# Designing an antibody Fv against a bacterial cupin

The target is a bacterial cupin: MAEERRFKITDFADIPAVPCPCGMSRRAFAESSGGRISFHVVEISTDARMHYHKNHIEIYYILEGSGFLEVDGEKTAVKPGMSILIKEYCRHRSVGKLKIVNVSLPAFDPEDEWFD

The starting design, with each chain numbered sequentially: VH: DVQLQESGPSLVKPSQTLSLTCSVTGDLKSFLGVSWIRKFPGNRLEYMGYVLYSGDIDYNPSLKSRISITRDTSKNQYYLDLNSVTTEDTATYYCANEYLDYWGQGTLVTVSA VL: DIVLTQSPATLSVTPGNSVSLSCRASQSIINFLHWYQQKSHESPRLLIKFASTLESGIPSRFSGSGSGTDFTLSINSVETEDFGMYFCQQAIKLPFTFGGGTKLEIK

Predicted complex (target, then binder):
Amino acid sequence: MAEERRFKITDFADIPAVPCPCGMSRRAFAESSGGRISFHVVEISTDARMHYHKNHIEIYYILEGSGFLEVDGEKTAVKPGMSILIKEYCRHRSVGKLKIVNVSLPAFDPEDEWFD
Amino acid sequence: DVQLQESGPSLVKPSQTLSLTCSVTGDLKSFLGVSWIRKFPGNRLEYMGYVLYSGDIDYNPSLKSRISITRDTSKNQYYLDLNSVTTEDTATYYCANEYLDYWGQGTLVTVSA
Amino acid sequence: DIVLTQSPATLSVTPGNSVSLSCRASQSIINFLHWYQQKSHESPRLLIKFASTLESGIPSRFSGSGSGTDFTLSINSVETEDFGMYFCQQAIKLPFTFGGGTKLEIK
Repeated sequence: MAEERRFKITDFADIPAVPCPCGMSRRAFAESSGGRISFHVVEISTDARMHYHKNHIEIYYILEGSGFLEVDGEKTAVKPGMSILIKEYCRHRSVGKLKIVNVSLPAFDPEDEWFD
Repeated sequence: DVQLQESGPSLVKPSQTLSLTCSVTGDLKSFLGVSWIRKFPGNRLEYMGYVLYSGDIDYNPSLKSRISITRDTSKNQYYLDLNSVTTEDTATYYCANEYLDYWGQGTLVTVSA
Repeated sequence: DIVLTQSPATLSVTPGNSVSLSCRASQSIINFLHWYQQKSHESPRLLIKFASTLESGIPSRFSGSGSGTDFTLSINSVETEDFGMYFCQQAIKLPFTFGGGTKLEIK
């Protein structure tokens, strides 16, 4: 059996957008990383419901737009170039029109989304 | 360009509700919503809160029991209601966009018997 | 709430000289500090965004510096139209808060 390449290159323009609660998402790398990460480019157009994850951390990187990130009861303004680490159990949601990178470690699990 | 204009009464009696309107015109492509700010005599500025076009709201905790900020997206109008006013609410009231990049001209509201 | 302390309260200057205005935050606001000018009978005008970014249409004699808790607005060669009030505002955490202002007046 030939070994797979030790890298993967993806142009997100080629990935179909799918609906998510806050807008539209393009996703990669969950399967090809063996479930270790998933990488999302998310266009946020609807204020998301406050939620948290029990078994994942997330990293947001703001690509475009303006808005707020509500994190454990604090609303913080965000701008392009900011990066935000969201640890397990941290309540969070985005507010406003934003385009972000969201990296999940381990890979996104739709069953690991909890609400108060 | 986005333009903001405050309107409403210039005189309000104590214990009444102060009601103001912010009318928004221009290119609203990047516009998220309206914040309200007031400037007291003596040059102290206070952020009052916002409402976004989506309906999201955030109020200054100092005003939370008395303030309501609402909007009518079909008219591009945003409203401030401040209940149970006292003379200490006398101020110039401004509306601005969500990040305070651009402000209306302001309207002085005097609370007096 | 994040407290912003501006100093001095009043700054008297002869046109042509340069000045610096100070704003200090009670906790780190990274670079989320904006500077506004307000002249008599006008609304506040945004001068500097994010500590150091000059807003479009603002003369280059204005500049901003600082990060964390200590911020400075500098005016190189003050002109007569620059007299008025200057406010800093933290933009990182709601509720947004403002400094008490610095009055720039003619000496």

All structures here are modeled, and every verdict on binding is a prediction drawn from them, not a measurement.

## Charged contacts and the VL CDR3 loop

Problem 1. VH Asp58 forms a salt bridge with target Lys75, and VL Lys93 forms another with target Glu74. What follows from glutamine in place of VH Asp58 and leucine in place of VL Lys93?

Solution. The pair is expected to hurt greatly, so the starting design remains the running best. No reliable binding arrangement emerges. Both new side chains are neutral, making lost charge pairing the likely cause, though the two effects cannot be separated.

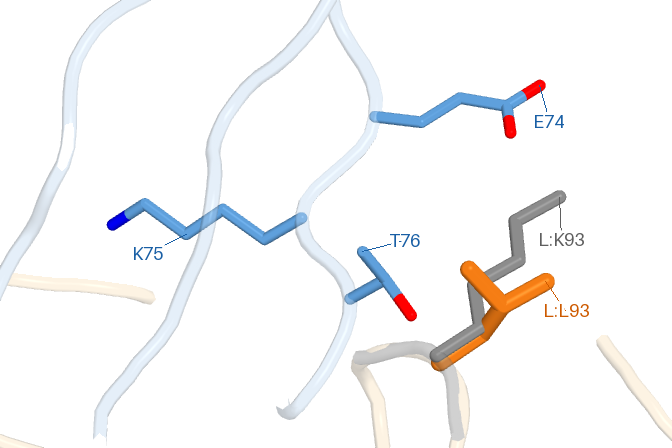
Leucine (new, orange) in place of VL Lys93 (old, gray), with target Glu74, Lys75 and Thr76 in blue. Dashes in these pictures mark polar contacts in a single prediction; some don't hold up in repeat predictions, and the text doesn't count them.

Problem 2. VH Asp56 forms salt bridges with target Lys75 and Arg93, touches Val95 and lies near the like-charged Asp47. VH Tyr99 rests against target Ser66, Gly67, Phe68 and Ala77, hydrogen bonding to the backbone of Gly67 and Val78. What about glutamine in place of VH Asp56 and asparagine in place of VH Tyr99?

Solution. These substitutions are expected to hurt badly and are dropped. The Fv cannot be placed with confidence. Removing a charge and a broad ring probably costs more than any relief of repulsion from target Asp47 repays.

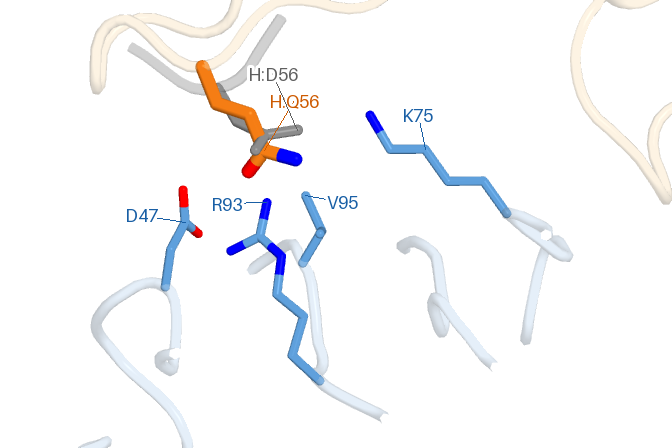
Glutamine in place of VH Asp56, with target Asp47, Lys75, Arg93 and Val95.

Problem 3. VL Ile92 and Leu94 make backbone-to-backbone hydrogen bonds with target Ala77 and Lys75, respectively, and the leucine also lies against target Phe68 and Lys75. How does the design fare with arginine in place of VL Ile92 and lysine in place of VL Leu94?

Solution. The change is expected to hurt severely, and the running best stands. With no dependable model of the complex, the reason is a guess: two added positive charges may be unwelcome near target Lys75, and lysine is a poorer partner than leucine for a nonpolar patch.

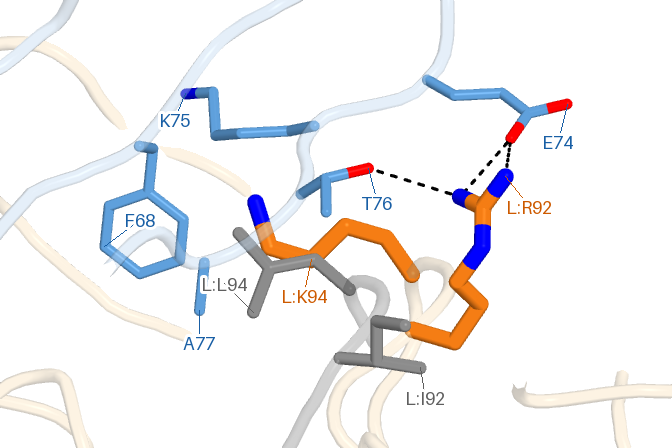
Arginine in place of VL Ile92 and lysine in place of VL Leu94, with target Phe68 and Glu74 through Ala77.

## Around target Phe68 and Lys75

Problem 4. VH Tyr99 covers target Ser66 through Phe68 and Ala77 and bonds to the nearby backbone, while VL Phe32 meets target Ala77, Lys79 and Met82. What comes of leucine in place of VH Tyr99 and tyrosine in place of VL Phe32?

Solution. Binding is expected to stay about the same, and neither substitution is kept. The leucine touches only target Phe68, and the new tyrosine only Lys79. The contacts do not explain why this smaller footprint costs so little.

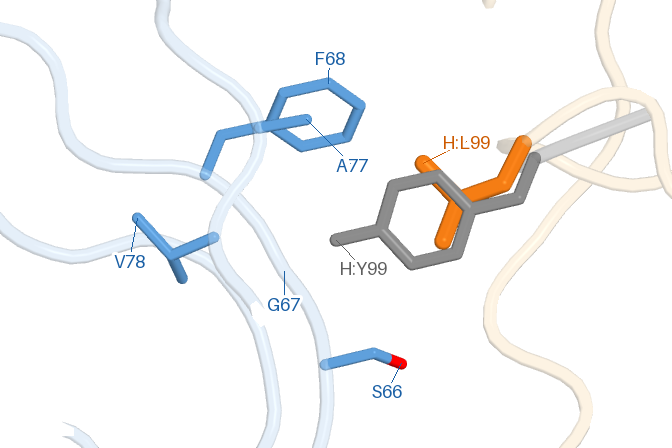
Leucine in place of VH Tyr99, with target Ser66, Gly67, Phe68, Ala77 and Val78.

Problem 5. VH Tyr50, in CDR2, leans on target Phe68 and hydrogen bonds to Lys75. What does proline in place of VH Tyr50 do?

Solution. Proline is expected to hurt greatly and is discarded. The model gives no trustworthy complex. Proline offers neither the aromatic ring nor the hydroxyl, and its constrained backbone may also distort the strand leading into the loop.

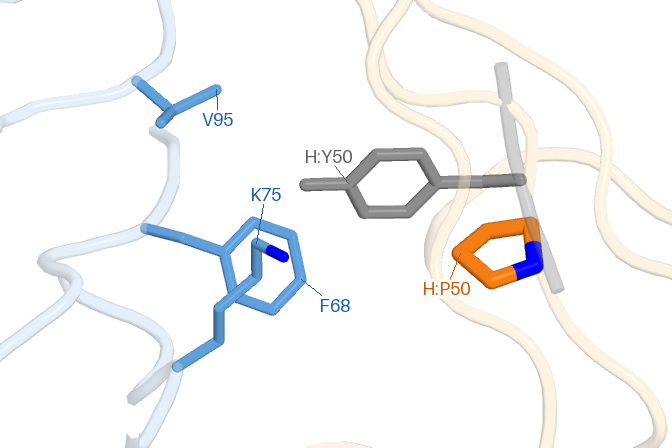
Proline in place of VH Tyr50, with target Phe68, Lys75 and Val95.

Problem 6. In CDR3, VH Tyr99 combines contact with target Ser66, Gly67, Phe68 and Ala77 with hydrogen bonds to the backbone of Gly67 and Val78. What is the effect of phenylalanine in place of VH Tyr99?

Solution. This substitution is expected to help, and it enters the running best. The ring still lies over target Ser66, Gly67 and Phe68, but the hydrogen bonds and the Ala77 contact are gone. Burying a hydroxyl means stripping water from it, and those bonds may not have repaid that cost.

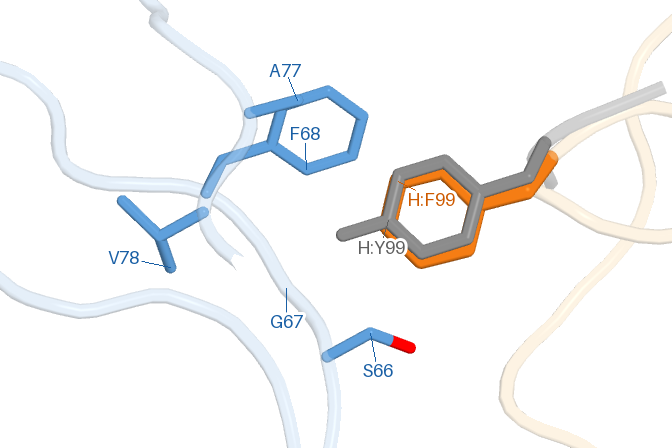
Phenylalanine in place of VH Tyr99, with target Ser66, Gly67, Phe68, Ala77 and Val78.

Problem 7. VH Asp56 pairs with target Lys75 and Arg93 while sitting against Val95 and close to Asp47. How does histidine in place of VH Asp56 fare?

Solution. It is expected to hurt badly, so aspartate stays. No convincing bound structure results. Histidine is bulkier and mostly neutral, and this single substitution suggests that the site depends on a compact negative group, despite the target's neighboring aspartate.

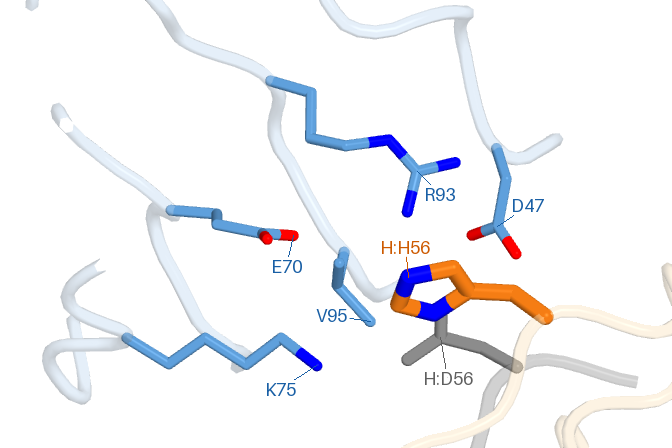
Histidine in place of VH Asp56, with target Asp47, Glu70, Lys75, Arg93 and Val95.

## The flanks at target Lys75, Lys79 and Met82

Problem 8. Neither VH Asp101 in CDR3 nor VL Ile30 in CDR1 makes lasting contact with the target. What happens with glutamate in place of VH Asp101 and leucine in place of VL Ile30?

Solution. Together they are expected to help, and both are carried forward. The glutamate still has no steady partner on the target, while the leucine just grazes target Met82. So faint a contact hardly explains the gain, which cannot be assigned to either substitution.

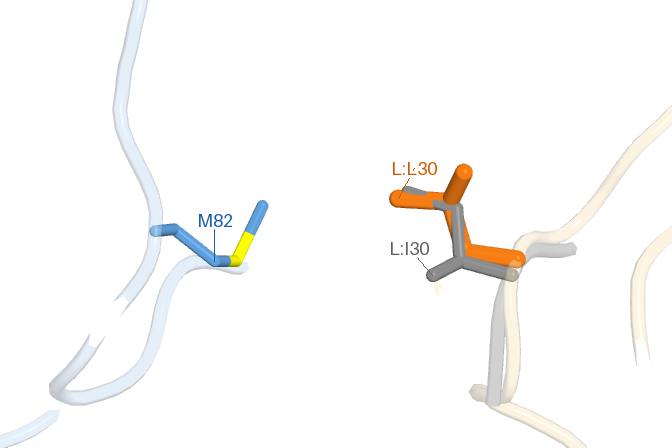
Leucine in place of VL Ile30, with target Met82.

Problem 9. VH Asp58 lies against target Lys75 in a salt bridge, and VL Phe96 touches target Phe68. What results from asparagine in place of VH Asp58 and leucine in place of VL Phe96?

Solution. The combination is expected to hurt greatly and is set aside. Asparagine only brushes target Lys75, and leucine makes no steady contact. Elsewhere, VH Asp56 loses touch with target Val95, while VH Lys29 gains a backbone hydrogen bond to target Lys97. Though chemically conservative, the pair removes a salt bridge and a contact between rings, and either could account for the loss.

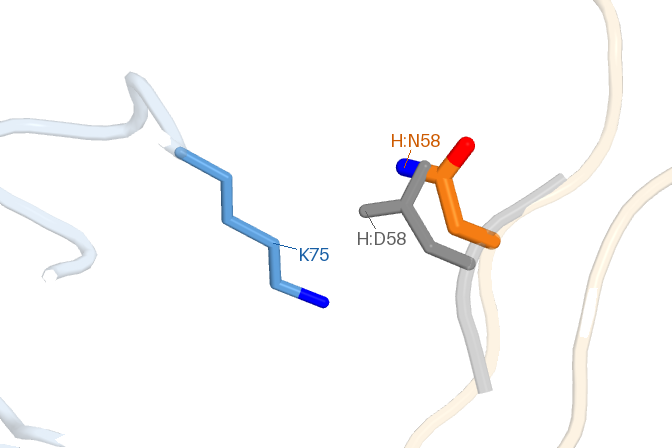
Asparagine in place of VH Asp58, with target Lys75.

Problem 10. VH Asp58 pairs with target Lys75, whereas VL Asn31 scarcely reaches target Lys79. What about leucine in place of VH Asp58 and tyrosine in place of VL Asn31?

Solution. This trial is expected to hurt severely, leaving the running best as it is. Tyrosine settles against target Lys79, but leucine has little contact with Lys75. Every trial that removes the charge of VH Asp58 has fared badly, which points to the salt bridge, although each also carries a second substitution.

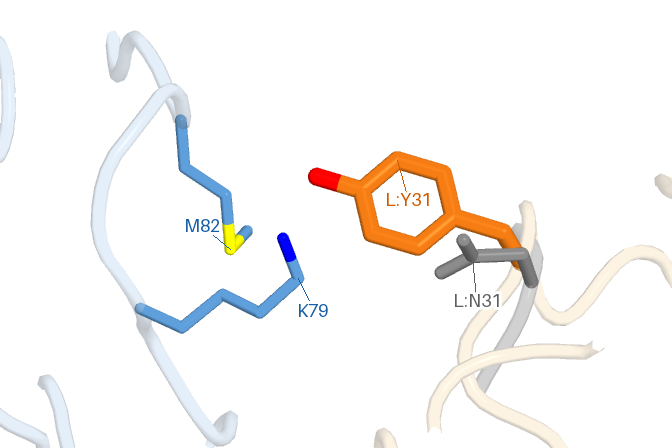
Tyrosine in place of VL Asn31, with target Lys79 and Met82.

Problem 11. VL Phe50, in CDR2, rests on target Lys79. What does glutamine in place of VL Phe50 bring?

Solution. Little difference is expected, and phenylalanine is retained. Glutamine lies against the same lysine, suggesting that this contact does not require an aromatic ring.

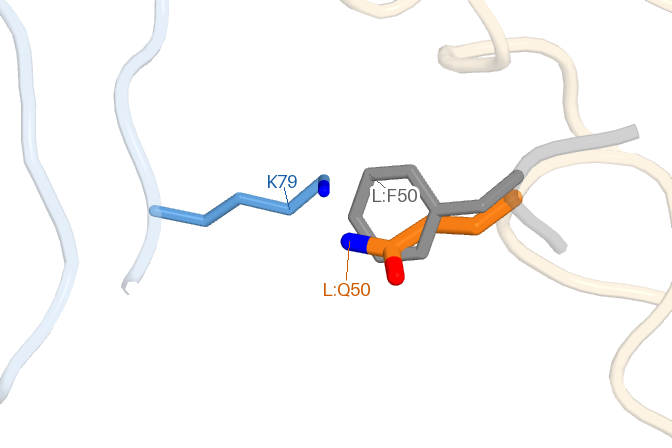
Glutamine in place of VL Phe50, with target Lys79.

## Along target Thr76 and Ala77

Problem 12. VH Glu98 has no steady target contact, and VL Ile92 shares a backbone hydrogen bond with target Ala77. How do threonine in place of VH Glu98 and leucine in place of VL Ile92 affect the design?

Solution. They are expected to help, and both join the running best. Threonine meets target Phe68, while leucine keeps the backbone bond and adds contact with target Thr76. VH Lys29 and Phe31 also gain backbone hydrogen bonds to target Lys97. A small neutral residue may suit the target's ring better than glutamate, and leucine's different branching may improve the fit, but neither is tested alone.

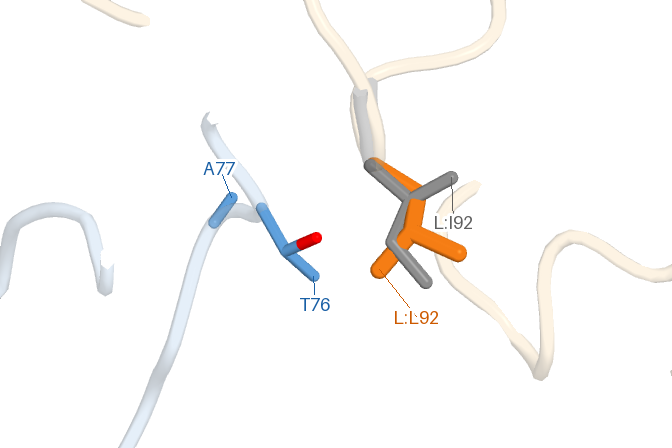
Leucine in place of VL Ile92, with target Thr76 and Ala77.

Problem 13. VL Leu92 now touches target Thr76 and bonds to the backbone of Ala77. What follows from proline in place of VL Leu92?

Solution. The substitution is expected to hurt, so leucine remains. The bond to target Ala77 survives, but the Thr76 contact disappears. Target Lys75 also loses its backbone bond with VL Leu94 and its close packing with VH Asp58. Proline's rigidity probably shifts the loop, spreading the effect beyond one position.

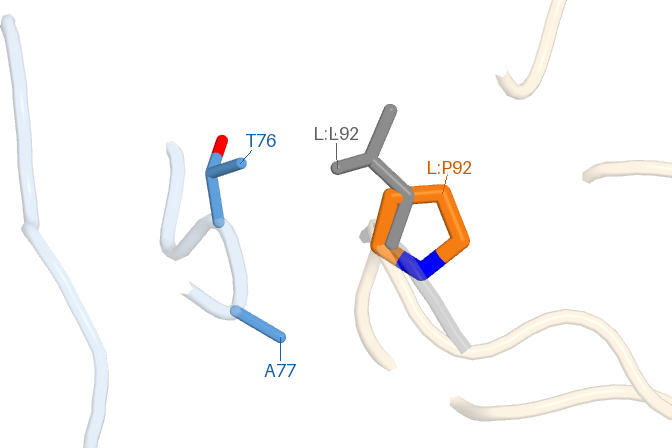
Proline in place of VL Leu92, with target Thr76 and Ala77.

Problem 14. VH Phe99 spans target Ser66, Gly67 and Phe68, and VL Phe32 contacts target Ala77, Lys79 and Met82. What is the outcome of leucine in place of VH Phe99 and tyrosine in place of VL Phe32?

Solution. The pair is expected to hurt and is not adopted. Leucine reaches only target Phe68, whereas tyrosine keeps the old contacts and adds a hydrogen bond to the backbone of target Ala77. Lost coverage at VH position 99 is a plausible but unproven cause. The same residues make little difference in trial 4, but there the comparison is with the less favorable VH Tyr99.

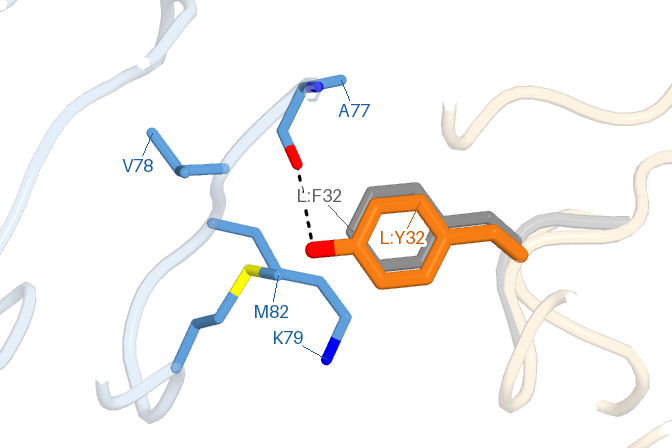
Tyrosine in place of VL Phe32, with target Ala77, Val78, Lys79 and Met82.

Problem 15. The ring of VL Phe32 sits against target Ala77, Lys79 and Met82. How does histidine in place of VL Phe32 compare?

Solution. Predicted binding is essentially unchanged, and the running best keeps phenylalanine. Histidine holds on to target Lys79 and Met82 but loses Ala77, so a smaller, more polar ring seems adequate here.

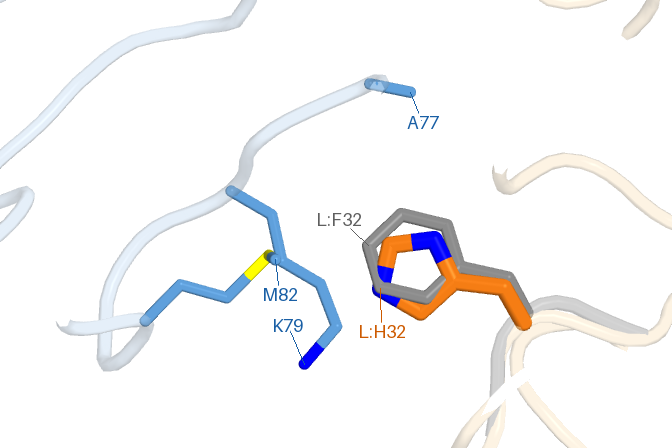
Histidine in place of VL Phe32, with target Ala77, Lys79 and Met82.

## The whole interface

The overall best design comes from trial 12 and is predicted to bind far better than the start. It carries Thr98, Phe99 and Glu101 in VH, and Leu30 and Leu92 in VL.

Its sequence: VH: DVQLQESGPSLVKPSQTLSLTCSVTGDLKSFLGVSWIRKFPGNRLEYMGYVLYSGDIDYNPSLKSRISITRDTSKNQYYLDLNSVTTEDTATYYCANTFLEYWGQGTLVTVSA VL: DIVLTQSPATLSVTPGNSVSLSCRASQSILNFLHWYQQKSHESPRLLIKFASTLESGIPSRFSGSGSGTDFTLSINSVETEDFGMYFCQQALKLPFTFGGGTKLEIK

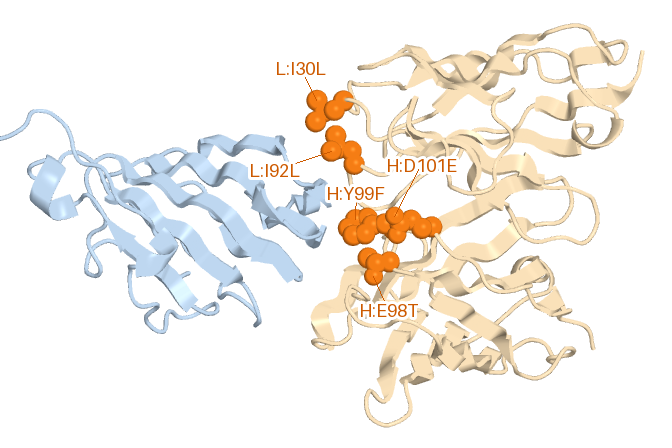
The final complex, with the target in pale blue, the binder in pale orange and side chains that differ from the start as orange spheres.

The predictions favor a largely nonpolar enclosure for target Phe68, built from VH Tyr50, Thr98 and Phe99 and VL Leu94 and Phe96. At VH position 99, phenylalanine is preferred to tyrosine despite giving up hydrogen bonds. Beside this core, they favor complementary charges: VH Asp56 and Asp58 facing target Lys75, with Asp56 also reaching target Arg93, and, less certainly, VL Lys93 facing target Glu74.

They also favor a VL CDR3 backbone that pairs with target Lys75 and Ala77, with VL Leu92 against target Thr76. The flank at target Lys79 and Met82 appears more forgiving, accepting glutamine at VL position 50 or histidine at VL position 32. On the modeled evidence, avoid neutralizing the VH aspartates at positions 56 and 58, adding positive charges at VL positions 92 and 94 together, or placing proline at VH position 50 or VL position 92.